How does a small helical protein hold on to a surface that mixes greasy side chains with polar and charged ones? This site on a bacterial antibiotic biosynthesis monooxygenase spans strands, helices and loops, and a binder must cover its nonpolar parts while compensating any polar group it takes out of water. All structures and outcomes here come from computer prediction, so real binding may differ.

The target sequence: MSHPTEIDKTKRDMREEPIVLVSRFKPQAGMETALYNELYEIAQQSRQEAGCQLYIMHQAVDDQVTILLYVVWENQAALNFHQQTDYFKQFIAKSDTLLAAPIDVSLWSEVSR

The starting 74-residue minibinder, which serves as the first lead: SLEELYEEIEELVEEAEEAEDKEEFEEIIEEAEEKLEEFREKYKASKSGKSYLYYLNFLSYYRQILNLYYRKLQ

Folding the sequences together gives this model.
């Protein structure tokens, strides 16, 4: 039984904890709509994965073209499964033509609500 | 290269699985942190979707090393 009101890194098993993945996608000039559509379709399919607990797609207010994804995977296995899907692989294959920069990605652990 | 850093973190996972004490683990974690920083620098310069897959998998191994550390110090 765990009652985490503060971070206690000495007792965590990160393999079994949800993974929060935050990513930002900057489209190449002229690819803004194409990127949006590709990410929208991936989001629709990804939300159907049993391991996807939350999938929110955001648009940047200032530049109006950068897309931010806030996604929660149930655990490491869920993220690994997502990486093996056909629609994820198909996006990766197209990404060099859609994006102006590498995907800006980071992994997070929830420590408080 | 990103591939070389990826192979190096895999080796660090194996070392972490065999580590026996806290000081040995902390040295492995410090080395993994150095490789993570190097990986981030090379990733920012890349333009390949393959680099993203390496990065996600690298982060997974790094989390695995941290998990082994926390489990063995319980």

What happens with R63E and R71H, both in the binder's third helix? R63 lies against target M14 and I19 and hydrogen-bonds to Q76 and the M14 backbone, while R71 sits near the like-charged target R15. The predicted effect is negative, and the mutant has no reliable placement. Losing the R63 contacts may outweigh any relief of repulsion.

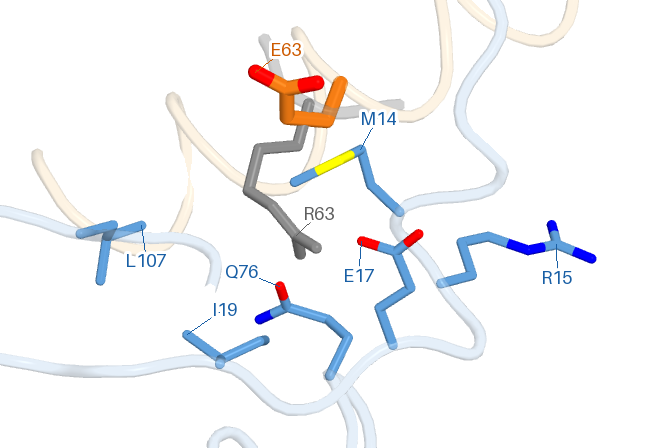
R63E is shown near target M14, I19 and Q76, with the old side chain gray, the new one orange and target residues blue. Here and below, any dashes link polar atoms that lie close in one sampled model; the text follows the consensus of the predictions, so the two can differ.

How do Y43W, L56I and L59H fare? Y43, in the second helix, rests on target P102 and I103 and bonds to the I103 backbone; L56 and L59 meet target Q83 and L107, respectively. Together they have a negative predicted effect. With the bound arrangement uncertain, no single change can be blamed.

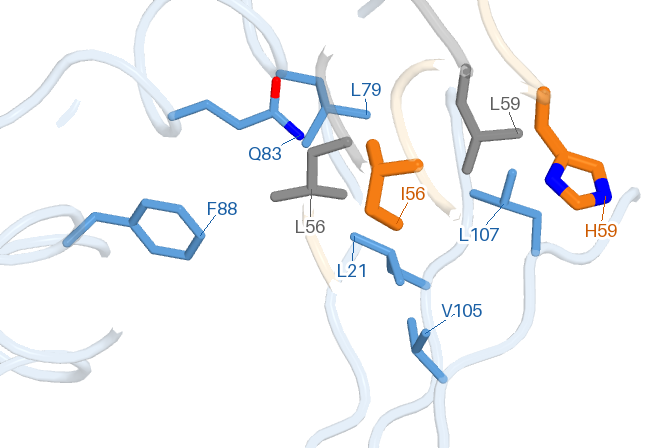
L56I and L59H appear with target Q83, V105 and L107.

What follows from N57Q, R63K and Y70K? Besides replacing R63, these alter N57, which grazes target Q83, and Y70, which covers target T10 and M14. The predicted effect is neutral, so the lead stays. The binder shifts: K63 forms a salt bridge with target E17, Q57 and K70 find no lasting partners, and L66 leaves target M14. The new charge pair may offset the lost packing.

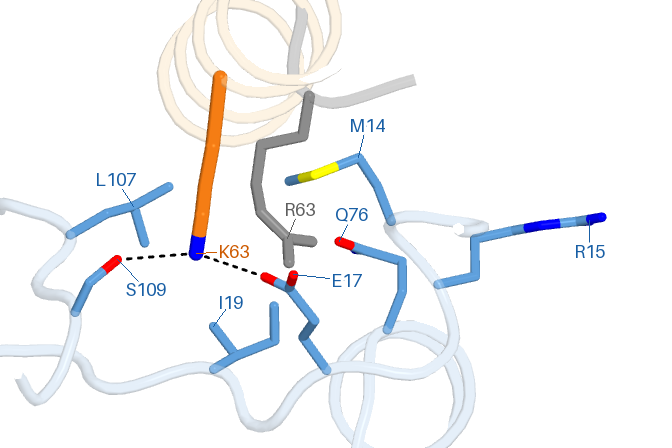
R63K is drawn among target M14, E17 and Q76.

What if N67K is paired with Y70L? N67 hydrogen-bonds to the backbone of target M14, a residue that Y70 also touches. Here the prediction is negative, with no dependable complex. Disturbed contact with that part of the target is a plausible cause.

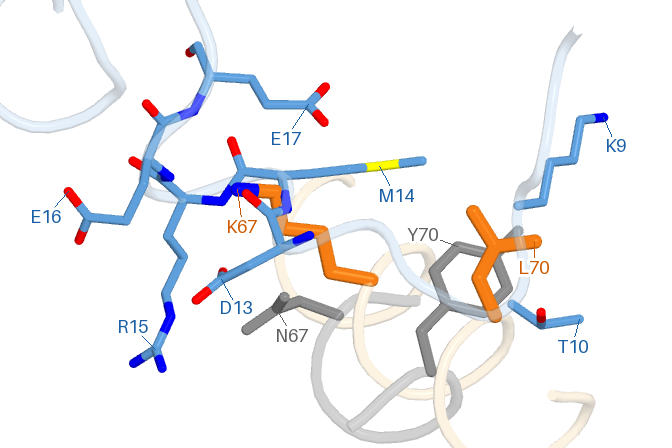
N67K and Y70L are overlaid on the earlier pose beside target T10 and M14.

Where do L59Y and L68F take the design? L59 sits against target L107, whereas L68 has no steady partner. The pair's predicted effect is negative. Its docking is unresolved, so crowding by the larger rings is only a guess.

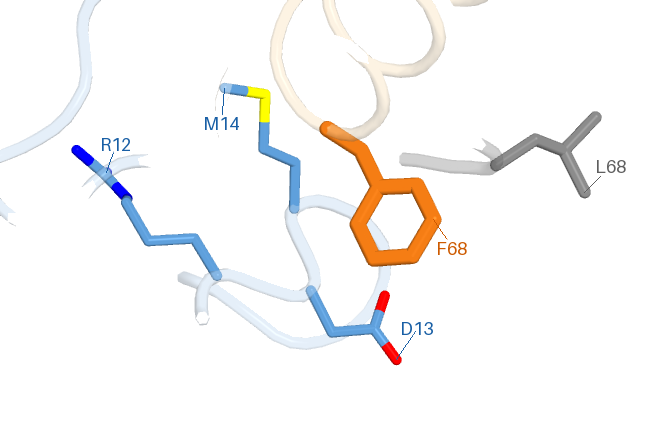
L68F is placed on the earlier pose near target R12, D13 and M14.

How does the binder respond to S46Y and R63Q? Loop residue S46 brushes target P102, and R63 reaches target M14, I19 and Q76. A negative effect is predicted, without a trustworthy pose. Shorter, uncharged glutamine may be a poor substitute for arginine, though the tyrosine could also contribute.

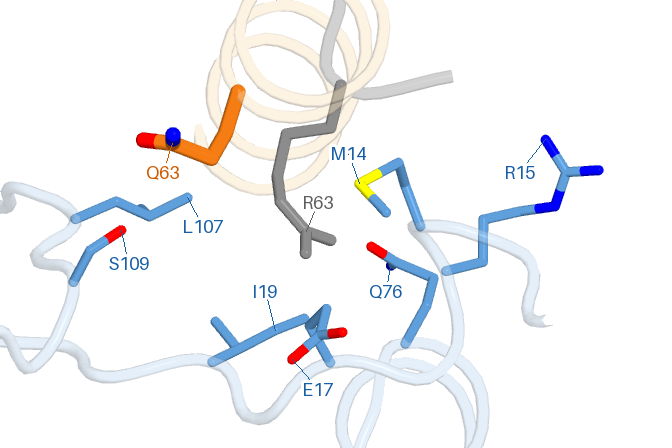
R63Q appears beside target M14, I19 and Q76.

What do Y43F and N67V do? The original side chains hydrogen-bond to the target backbone, Y43 at I103 and N67 at M14. The predicted effect is strongly negative, and no clear binding mode emerges. Neither new side chain can make those bonds, which may explain the drop.

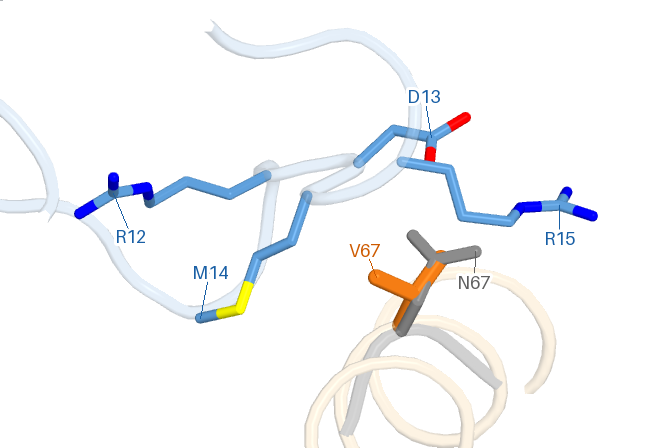
N67V is superimposed on the earlier pose by target D13, M14 and R15.

What comes of Q64L, N67L and L68Y? Of the old residues, only N67 steadily engages the target, through the M14 backbone. The predicted effect is positive, and this mutant becomes the current lead. All three new side chains gather on target M14, with L64 also reaching target R15 and L67 target E17. The binder repositions, pairing its own E17 with target R15 and moving R63 off target M14. Nonpolar cover for the methionine probably helps, although the changes cannot be credited separately.

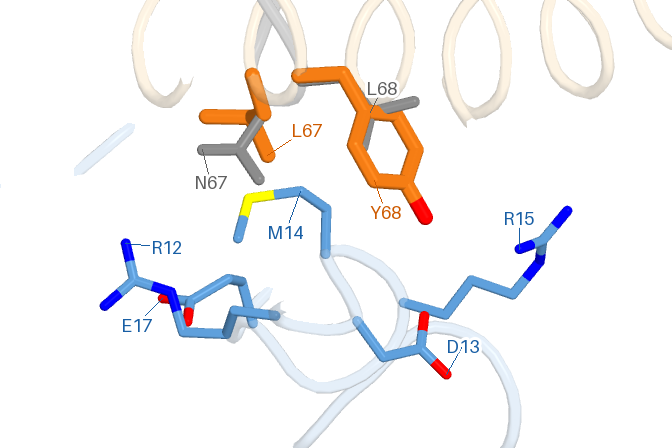
N67L and L68Y are shown near target M14 and E17, with the old binder laid onto the new pose.

How do S48P and Y55Q compare with the current lead? S48 lightly touches target D96, and Y55 lies on target V105. Their predicted effect is strongly negative, leaving the binder's position undetermined. Proline may distort the binder's loop, or glutamine may cover the valine poorly.

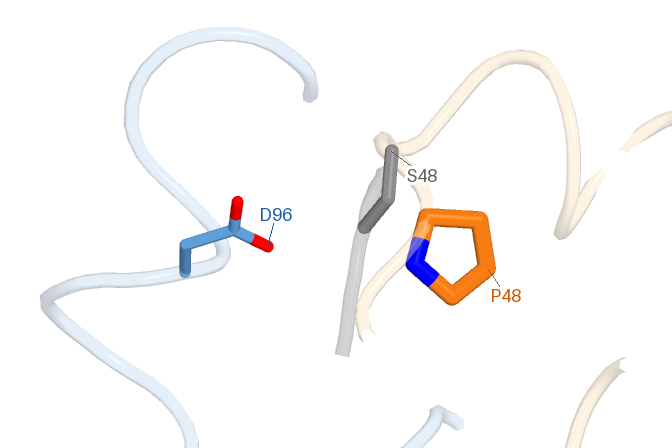
S48P is set on the earlier pose next to target D96.

What about the binder changes E17Q and N57Q? E17, in the first helix, forms a salt bridge with target R15, and N57 now hydrogen-bonds to target Q83. The effect is predicted to be neutral, and neither is kept. Q17 hydrogen-bonds to target R15, and Q57 to target N80 and Q83, suggesting a roughly even exchange of polar contacts.

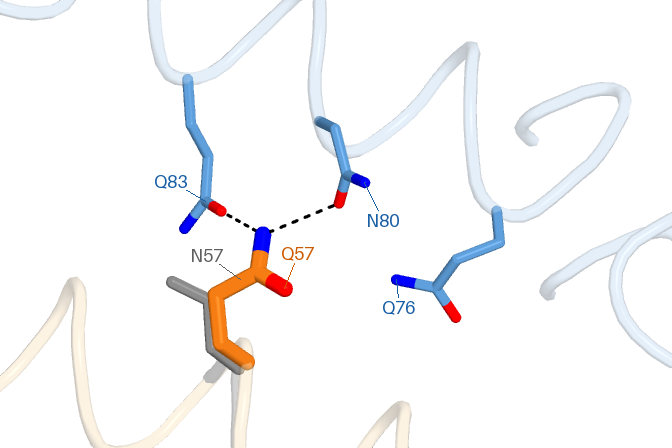
N57Q is drawn with target Q76, N80 and Q83.

What results from K47A, L53V and Y68E? K47 skims target D96, L99 and A100, L53 contacts target Q83 and F88, and Y68 leans on target M14. Overall the predicted effect is neutral, and the current lead stands. A47 still grazes target D96, E68 remains against target M14, and V53 meets target F88 and I92. Gains and losses could be cancelling.

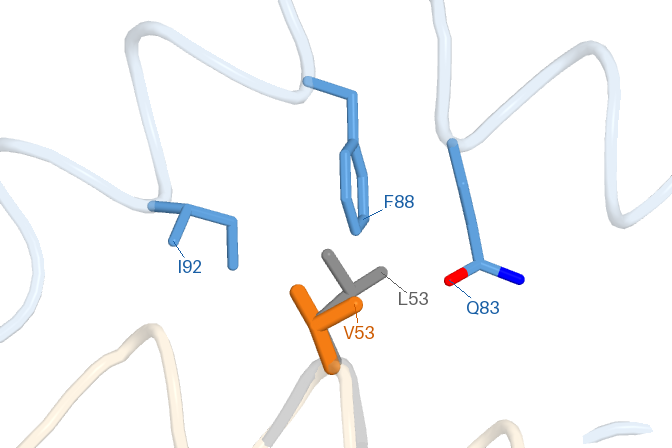
L53V appears with target Q83, F88 and I92.

How do S46I, R63K and L67E play out? S46 brushes target P102, and L67 touches target M14 and E17. R63 now bonds to the target backbone at E17 and P18 and lies along I19 and L107. The prediction is strongly negative, with no settled pose. Lysine may not reproduce arginine's bonds in this lead's arrangement, and glutamate may repel target E17.

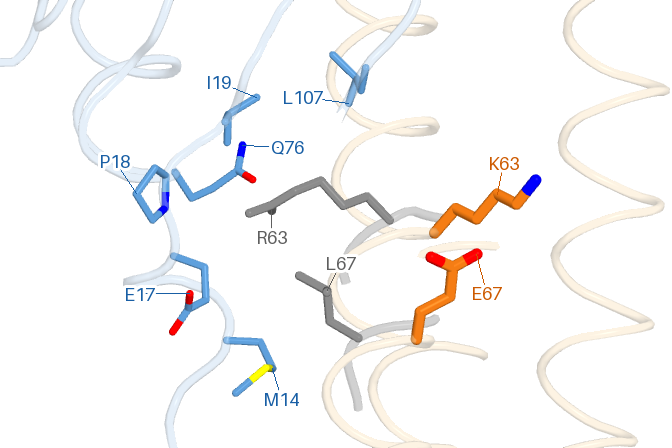
R63K and L67E are overlaid on the earlier pose near target M14, E17 and P18.

What does L53V do alone? The leucine rests on target Q83 and F88. A positive effect is predicted, and the change joins the current lead. Valine keeps target F88 and trades polar Q83 for nonpolar I92, probably a better match. This suggests that K47A, Y68E or both masked its benefit earlier.

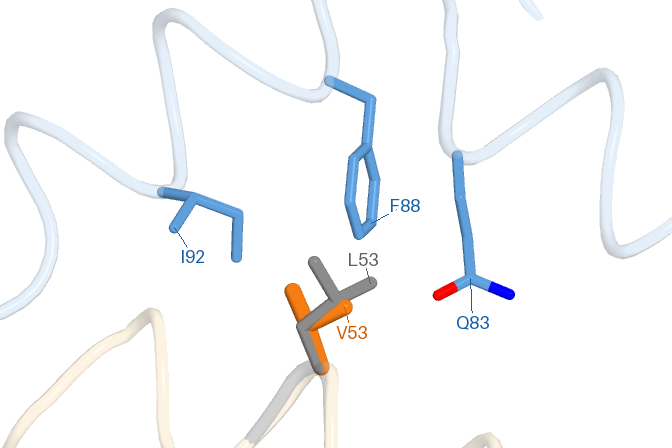
L53V is shown among target Q83, F88 and I92.

And R71N? R71 lies against target M14, close to the like charge of target R12. The predicted effect is strongly negative. N71 only grazes target T10 and M14, binder E17 loses its salt bridge, and R63 loses its bond to the target E17 backbone. In this setting, the lost contacts seem to outweigh the reduced repulsion.

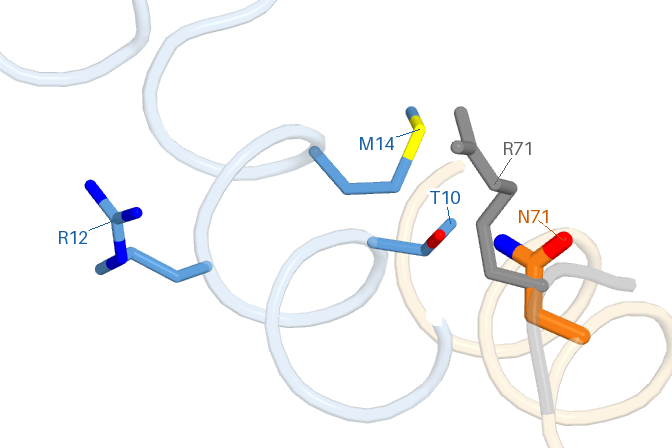
R71N is drawn beside target T10, R12 and M14.

How does a mutant with S48A and R63A fare? Loop residue S48 skims target D96, while R63 hydrogen-bonds to the target backbone at E17 and P18 and rests against target I19 and L107. A strongly negative effect is predicted, and the binder cannot be placed with confidence. Alanine's methyl group can neither make arginine's hydrogen bonds nor match its reach, so R63A is the likelier cause, although neither change is tested alone.

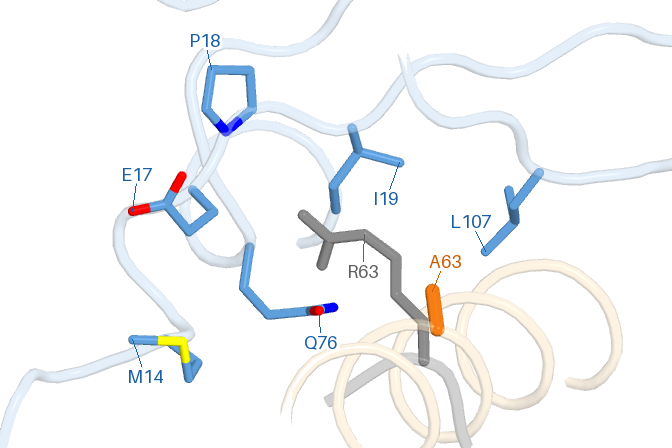
R63A is laid onto the earlier pose near target E17, P18, I19 and L107.

What happens when S60T accompanies R71N? S60 hydrogen-bonds to target Q76, and R71 sits by target R12 and M14. The predicted effect is positive, and both changes are kept. T60 nestles against target Q76 and L107, while N71 contacts target K9, R12 and M14, hydrogen-bonding to R12 and the K9 backbone. Threonine's extra methyl group may seat the helix so that asparagine can reach these partners, but S60T is never tested alone.

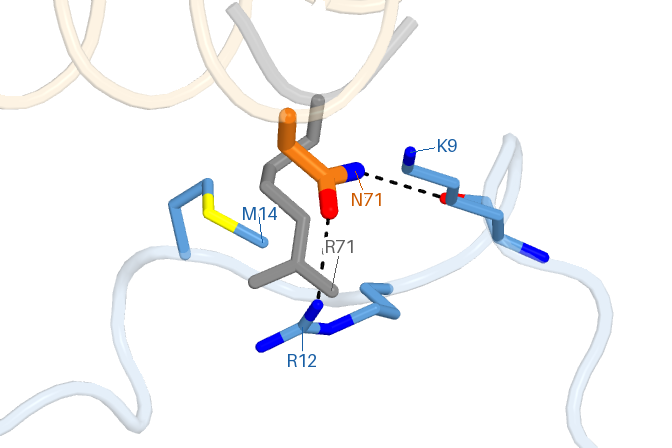
R71N appears with target K9, R12 and M14.

This mutant is the best overall, with a confidently modelled interface and a large predicted gain over the start. It carries L53V, S60T, Q64L, N67L, L68Y and R71N: SLEELYEEIEELVEEAEEAEDKEEFEEIIEEAEEKLEEFREKYKASKSGKSYVYYLNFLTYYRLILLYYYNKLQ

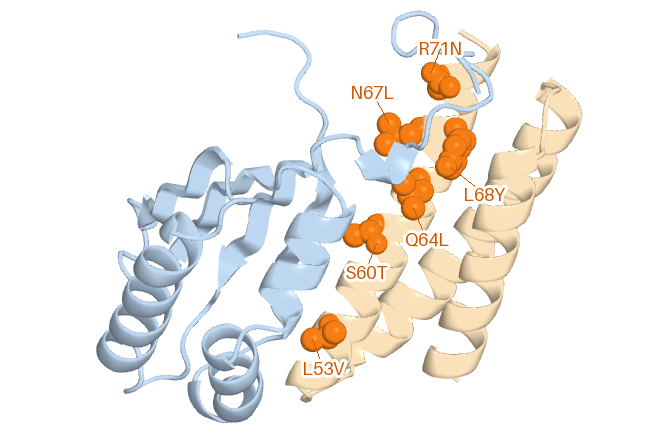
The whole complex has the target in pale blue and the binder in pale orange, with side chains that differ from the start as orange spheres.

For this target, the predictions favor a helix that lays nonpolar side chains along the site: binder Y52 and V53 on target F88, Y55 and L59 on target V105, and L56 on target L21 and L79. They also favor leucines at 64 and 67 and tyrosine at 68 around target M14. Polar anchors frame this packing, with binder Y43 and R63 bonding to the target backbone and binder E17 pairing with target R15. Asparagine at 71 is favored only alongside threonine at 60.

The predictions argue against alanine, glutamine or glutamate at 63, polar replacements at 55 and 59, charge at 67, and replacing Y43. Each of these warnings comes from combined changes, so it applies less certainly to any one position.